Substitutions in a nanobody against a DUF493 protein

The target was a DUF493 domain-containing protein from Pseudomonadota.

Target sequence: MVGPPSPLSFPTDYPVKVVGRPEDGFRARVHSIVLRHAPALDAERVTERPSANGKYVSISYVLVAESRAQIEALIAELQACDGVMMLL

Starting nanobody, numbered sequentially like the target: EVQLLESGGGLVQPGGSLRLSCAASGRLSDFLGMAWFRQAPGKERELVSEIYNKGETNYADSVKGRFTISRDNSKNTLYLQMNSLKPEDTAVYYCNADEYLGDEPVEYWGQGTLVTVSS

This is the structural model for those sequences.
């Protein structure tokens, strides 16, 4: 589909990938933020992968989003989080 | 396809300064990180300095306080300001960049520029 995205119908699965450096505390800070906004997060829907060159780590979440406001608040807090380099 | 082209190398006396440039064919804002490496004759290539998309920088201990990495996104150019140069800094200097494509960074290298520090 090339046009504007379809309106979201909630609840819905919402994938989020957080990229940063594998420093102490990064994973814990990101995970804490995600759990505050999505406390029902299923641990089986969290995947962590180091980059091939070892410089970066990505943490992928598939969370159940209950509203647009929830998603927007989550993204804003992740963008402000120390160590987060990119959200996908 | 991203291409990286280094310039600014040359012959300089000990205590002198040089500024290296690395012109990128892509937008610097698309890179997760960029770096300078160097390789002296008979030695392994080593990291000199790096800069990440959020501005964090790191330096090898041997150059800390003497070298400064920077970038100008409007000119798509990475810089290395090298002050207080020593004969031990003699090497081919390489520009390096990581571009995040899909789920993995793709790494690019320049061809290098020679810096010779000699009396």
């Amino acid at each position: 589909m090339v046009g504007p995205p379809s309106p979201l119908s909630f609840p819905t699965d919402y994938p989020v990938k957080v990229v940063g450096r594998p420093e102490d505390g990064f994973r814990a800070r990101v995970h804490s933020i995600v759990l505050r906004h999505a406390p029902a997060l299923d641990a089986e829907r969290v995947t962590e992968r180091p980059s091939a060159n070892g410089k970066y780590v990505s943490i992928s979440y598939v969370l159940v989003a209950e509203s647009r406001a929830q998603i927007e608040a989550l993204i804003a807090e992740l963008q402000a989080c120390d160590g987060v380099m990119m959200l996908l | 396809e991203v291409q990286l082209l280094e310039s600014g190398g040359g012959l300089v006396q000990p205590g002198g300064s040089l500024r290296l440039s690395c012109a990128a064919s892509g937008r610097l804002s698309d890179f997760l990180g960029m770096a300078w490496f160097r390789q002296a004759p008979g030695k392994e290539r080593e990291l000199v300095s790096e800069i990440y998309n959020k501005g964090e920088t790191n330096y090898a201990d041997s150059v800390k306080g003497r070298f400064t990495i920077s970038r100008d996104n409007s000119k798509n150019t990475l810089y290395l300001q090298m002050n207080s140069l020593k004969p031990e800094d003699t090497a081919v200097y390489y520009c390096n960049a990581d571009e995040y494509l899909g789920d993995e960074p793709v790494e690019y290298w320049g061809q290098g520029t020679l810096v010779t520090v000699s009396s």

All structures and outcomes were computed, and none was confirmed by experiment.

The first variant combined Asn58Glu, Tyr100Trp and Glu107Asn. Asn58 in CDR2 had grazed target Arg21. In CDR3, Tyr100 had rested on target Val19, Met86 and Leu88, while Glu107 had no lasting contact. Versus the starting design, this was predicted to be the stronger binder, and it became the running best. Glu58 formed a salt bridge with target Arg21, Trp100 covered target Val19, Ser58 and Leu88, and binder Glu50 paired with target Lys55. The added charge pairs and broader ring may both have helped.

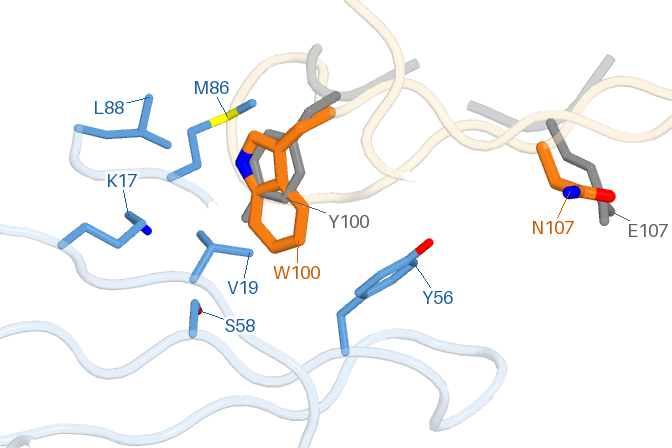
Tyr100Trp and Glu107Asn, old side chains gray and new ones orange, with target Val19, Ser58, Met86 and Leu88 in blue. These views use one predicted model apiece and draw its polar contacts as dashes; some don't hold up in repeat predictions, and the text doesn't count them.

Next came Glu56Ser, Trp100Phe and Asp103Gly. Glu56 had paired with target Arg21, Trp100 had covered the patch around target Val19, and Asp103 had engaged target Lys17 and the Arg49 backbone. The prediction was a large loss in affinity. Phe100 retained hydrophobic packing, but Ser56 and Gly103 made almost no contact, so the missing salt bridges were the likelier cause.

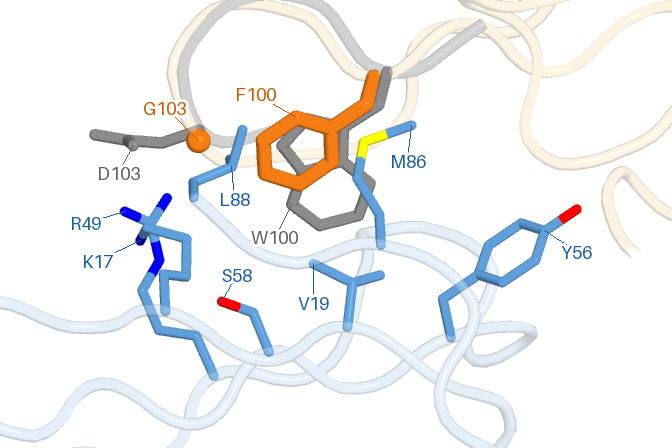
Trp100Phe and Asp103Gly near target Lys17, Val19 and Arg49.

Gly33Ala in CDR1 was tried with Leu101Val, Glu104Asp and Pro105Ala in CDR3. Gly33 had brushed target Tyr56, and Leu101 had no regular partner. Glu104 had engaged target Arg49 and the Ala52 backbone, and Pro105 had lain against target Ser51 and Tyr56. The modelled complex bound more tightly than the running best, and all four substitutions were kept. Asp104 gave up the salt bridge but kept the backbone hydrogen bond and settled against target Ser51 and Ala52, while Ala105 stayed on target Tyr56. Shorter side chains may have fitted this loop better, though none was tested alone.

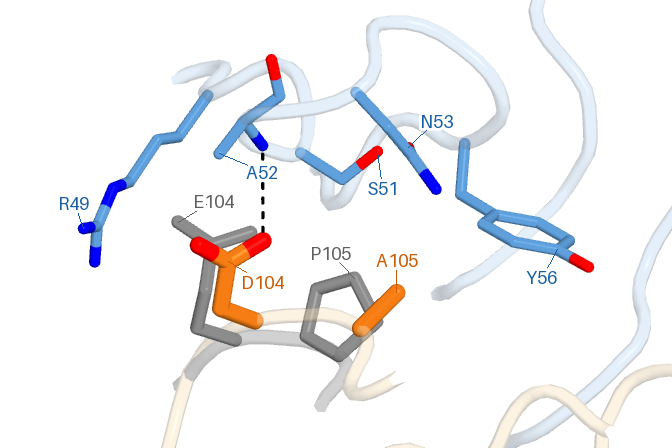
Glu104Asp and Pro105Ala beside target Arg49, Ser51, Ala52 and Tyr56.

Leu32Tyr, Tyr52His, Asp103Arg and Asp104Tyr followed. Leu32 had sat among target Val19, Tyr56, Met85 and Met86, and Tyr52 against target Arg21 and Met85. Asp103 had bridged target Lys17 and Arg49, with Asp104 on the target's Ser51–Ala52 loop. The substitutions left a much weaker predicted binder, with no reliable placement on the target. Arginine facing two positive residues was one plausible cause.

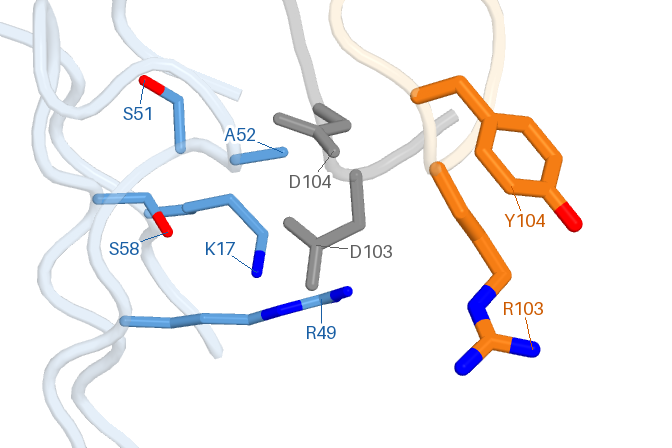
Asp103Arg and Asp104Tyr overlaid on the earlier pose, near target Lys17, Arg49 and Ala52.

Another variant carried Tyr52Thr, Asn53Arg and Asp98Gly. Tyr52 had hydrogen-bonded to target Arg21, Asn53 to the target Met85 backbone, and Asp98 had held target Lys55 and Tyr56. According to the prediction, it bound far worse than the running best. Its pose was uncertain, perhaps because polar anchors in two loops went at once.

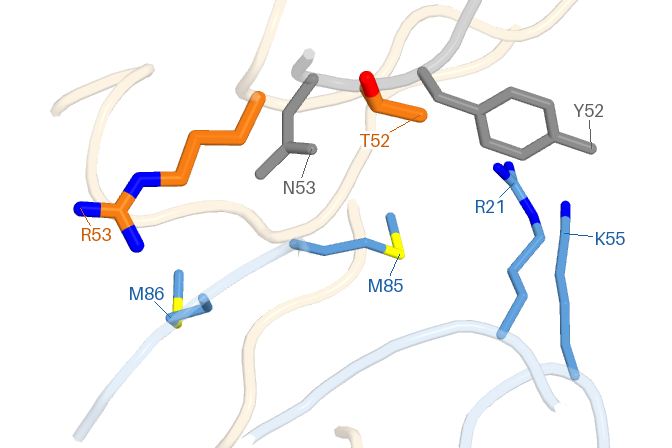
Tyr52Thr and Asn53Arg near target Arg21 and Met85.

Ala33Met, Asn53Met and Lys54Ile were then combined. Ala33 had skimmed target Lys55 and Tyr56, while Asn53 and Lys54 had hydrogen-bonded to the target backbone at Met85 and at Gln79 and Val84, respectively. These CDR1 and CDR2 substitutions greatly weakened predicted binding. All three new side chains packed around target Met85 and Met86, but the bonds from binder Glu50 to target Lys55 and binder Tyr52 to target Arg21 disappeared. The extra hydrophobic bulk may have shifted CDR2.

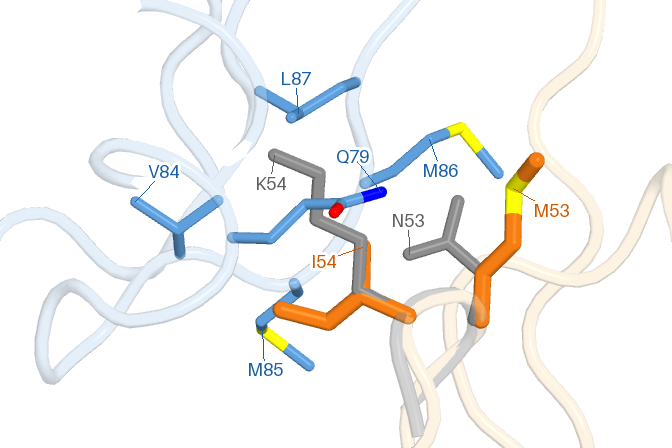
Lys54Ile and Asn53Met, with the old binder overlaid on the new pose, near target Gln79, Val84, Met85 and Met86.

Asp98Asn, Asp103Glu and Ala105Thr all lay in CDR3. Asp98 had paired with target Lys55, Asp103 with target Lys17 and Arg49, and Ala105 had touched target Tyr56. Versus the running best, the variant was predicted to be about equally good, and it was not adopted. Glu103 preserved both salt bridges and Thr105 the packing, but Asn98 lost its charge pair. That pair thus seemed dispensable, at least in this combination.

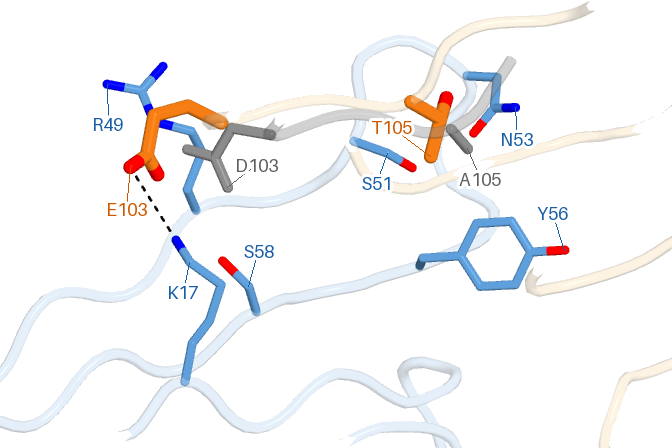
Asp103Glu and Ala105Thr beside target Lys17, Arg49 and Tyr56.

Leu32Tyr returned with Glu50Ala, Tyr52Ser and Asp104Glu. Leu32 and Tyr52 had shared target Met85, Glu50 had paired with target Lys55, and Asp104 had met target Ala52. The computed result was a large loss in affinity, with no dependable pose. Glutamate at 104 had worked in earlier designs, so suspicion fell on the other three substitutions.

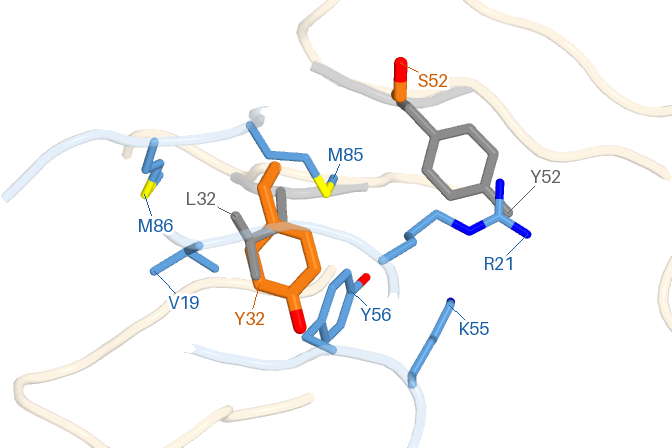
Leu32Tyr and Tyr52Ser overlaid on the earlier pose, near target Arg21, Tyr56 and Met85.

Leu32Gly and Asp104Arg altered the residues lying on the target's methionine pair and its Ser51–Ala52 loop. The complex was predicted to bind far less tightly than the running best, and its arrangement was unresolved. Glycine presumably left a hydrophobic gap, while arginine may have been repelled by target Arg49.

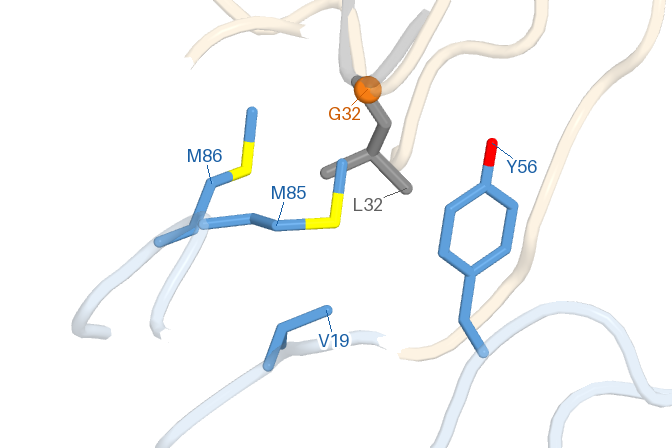
Leu32Gly overlaid on the earlier pose, near target Val19, Tyr56, Met85 and Met86.

Glu50Phe, Asn53Met and Asp103Ala replaced the partners of target Lys55, the Met85 backbone, and Lys17 and Arg49, respectively. They left a far weaker predicted binder that could not be placed with confidence. The likely problem was that nonpolar side chains could not reproduce the salt bridges.

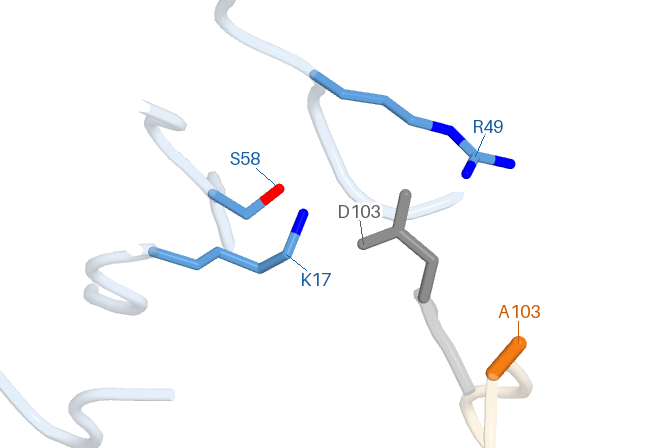
Asp103Ala overlaid on the earlier pose, near target Lys17 and Arg49.

Phe31Ile in CDR1 and Glu99Gln in CDR3 changed residues with no consistent target contact. According to the prediction, this variant bound better than the running best, and it took over. Neither new residue engaged the target, although binder Asp30 now leaned on target Met86. The contacts did not clearly explain the gain; a subtle change in loop shape was possible.

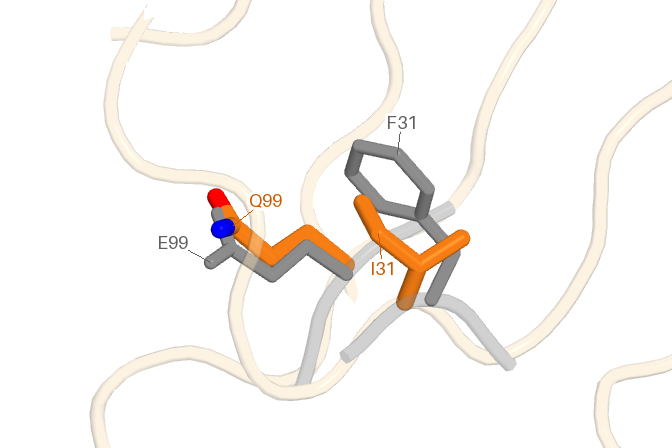
Phe31Ile and Glu99Gln, with no target residue near enough to draw.

Ala33Pro was paired with Tyr52Leu. Ala33 had lightly touched target Tyr56, and Tyr52 had packed against target Arg21 and Met85, hydrogen-bonding to the arginine. The pair sharply weakened predicted binding. Pro33 rested on target Tyr56, but Leu52 scarcely reached its partners. Binder Glu56 and Glu58 both lost target Arg21, and binder Glu50 switched to it from target Lys55. The tyrosine may have been holding the arginine in position for this network.

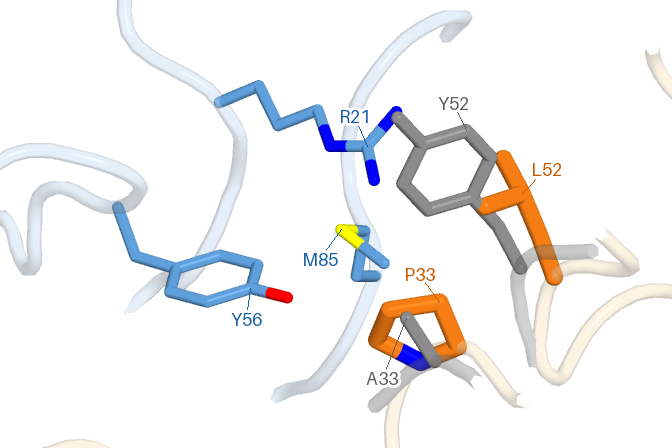
Tyr52Leu and Ala33Pro beside target Arg21, Tyr56 and Met85.

Asp30Asn, Leu32Ile and Tyr52Arg came next. Asp30 had touched target Met86, Leu32 target Tyr56 and both methionines, and Tyr52 target Arg21 and Met85. Versus the running best, this was predicted to be the weaker binder. Asn30 and Ile32 retained their contacts. Arg52 reached target Glu23 but put positive charge beside target Arg21, which lost its bridge to binder Glu56. Repulsion probably outweighed the new pairing.

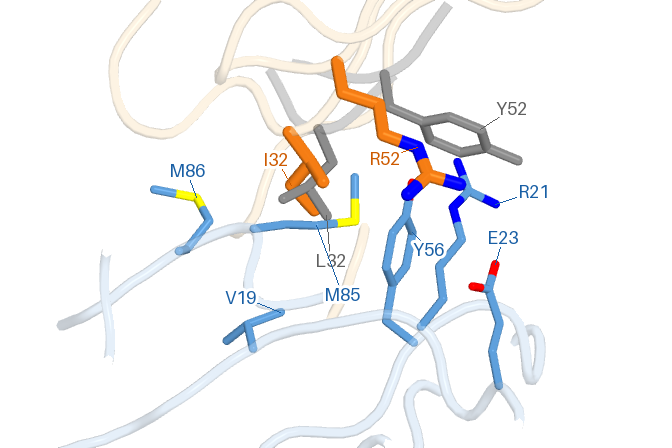
Leu32Ile and Tyr52Arg near target Arg21, Glu23, Tyr56 and Met85.

A further variant held Asn53Trp, Glu58Asp and Trp100Leu. Asn53 had bonded to the target Met85 backbone, Glu58 had paired with target Arg21, and Trp100 had covered target Val19, Ser58 and Met86. The prediction was a steep loss in affinity. Trp53 kept a backbone hydrogen bond, but Asp58 and Leu100 made only glancing contacts, suggesting that both were too small to reach.

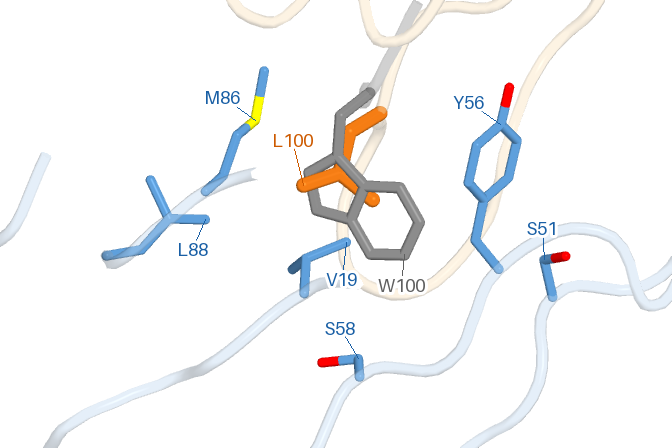
Trp100Leu near target Val19, Ser58, Met86 and Leu88.

Leu32Phe, Asn53Leu, Lys54Ala and Asp104Tyr were tested together. Leu32 had nestled against target Tyr56 and the methionines, and the other three had hydrogen-bonded to the target backbone at Met85, Val84 and Ala52, respectively. The modelled complex bound much less tightly than the running best and had no trustworthy pose. Crowding and lost hydrogen bonds could both have contributed.

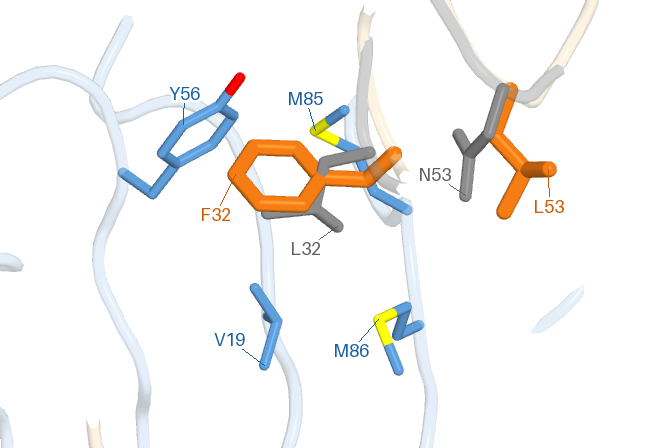
Leu32Phe and Asn53Leu overlaid on the earlier pose, near target Tyr56, Met85 and Met86.

Leu32Val, Glu56Leu, Asp103Arg and Asp104Ser changed the leucine on target Met85 and the acids facing target Arg21, Lys17 and Arg49, and Ala52. They left a much weaker predicted binder, with its position undetermined. Removing three negative charges and adding a positive one probably suited this basic surface poorly.

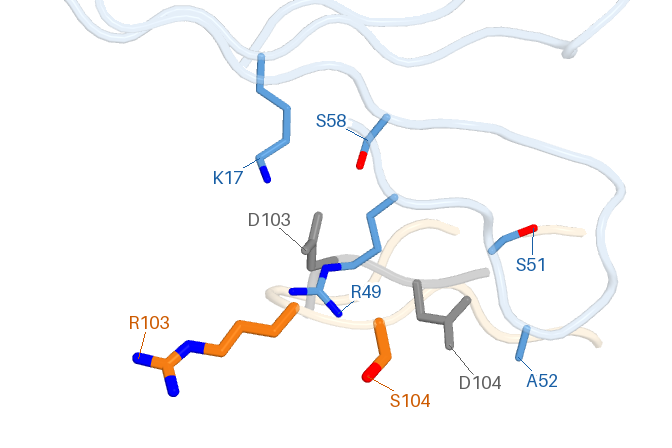
Asp103Arg and Asp104Ser overlaid on the earlier pose, near target Lys17, Arg49 and Ser51.

Asp30Leu, Leu32Asp, Tyr52Leu and Ala105Pro replaced residues that together had covered target Arg21, Tyr56, Met85 and Met86. According to the prediction, the variant bound far worse than the running best, and no clear pose emerged. Proline at 105 had been tolerated before, so a charge in the hydrophobic patch and the missing tyrosine were likelier causes.

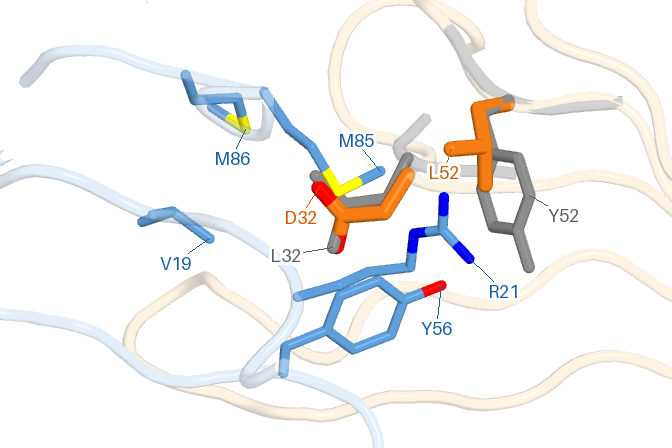
Tyr52Leu and Leu32Asp overlaid on the earlier pose, near target Arg21, Tyr56 and Met85.

The overall best carried Phe31Ile, Gly33Ala, Asn58Glu, Glu99Gln, Tyr100Trp, Leu101Val, Glu104Asp, Pro105Ala and Glu107Asn. It had a confidently modelled interface and was predicted to bind far better than the start.

Final sequence: EVQLLESGGGLVQPGGSLRLSCAASGRLSDILAMAWFRQAPGKERELVSEIYNKGETEYADSVKGRFTISRDNSKNTLYLQMNSLKPEDTAVYYCNADQWVGDDAVNYWGQGTLVTVSS

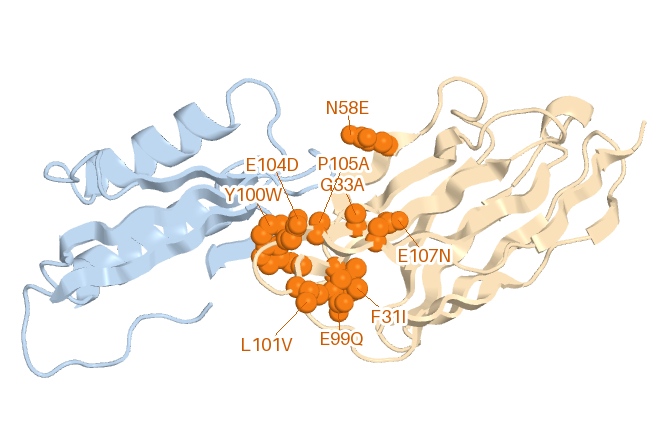
The final complex, target pale blue and binder pale orange, with substituted side chains as orange spheres.

Although no substitution was tested alone, the predictions favored hydrophobic packing flanked by acids. At the center, they favored binder Leu32 on target Tyr56, Met85 and Met86, Tyr52 against target Arg21 and Met85, and a large aromatic at binder position 100 over target Val19. Around these, they favored binder Glu56 and Glu58 for target Arg21, Glu50 for target Lys55, and either acid at 103 for target Lys17 and Arg49. Binder Asn53, Lys54 and Asp104 supplied hydrogen bonds to the target backbone, and small Ala105 suited target Tyr56. The predictions disfavored positive charge near the target's basic residues, loss of the acid at binder position 50, 56 or 103, replacement of binder Tyr52, a marked change of size or polarity at 32, and added bulk at 53.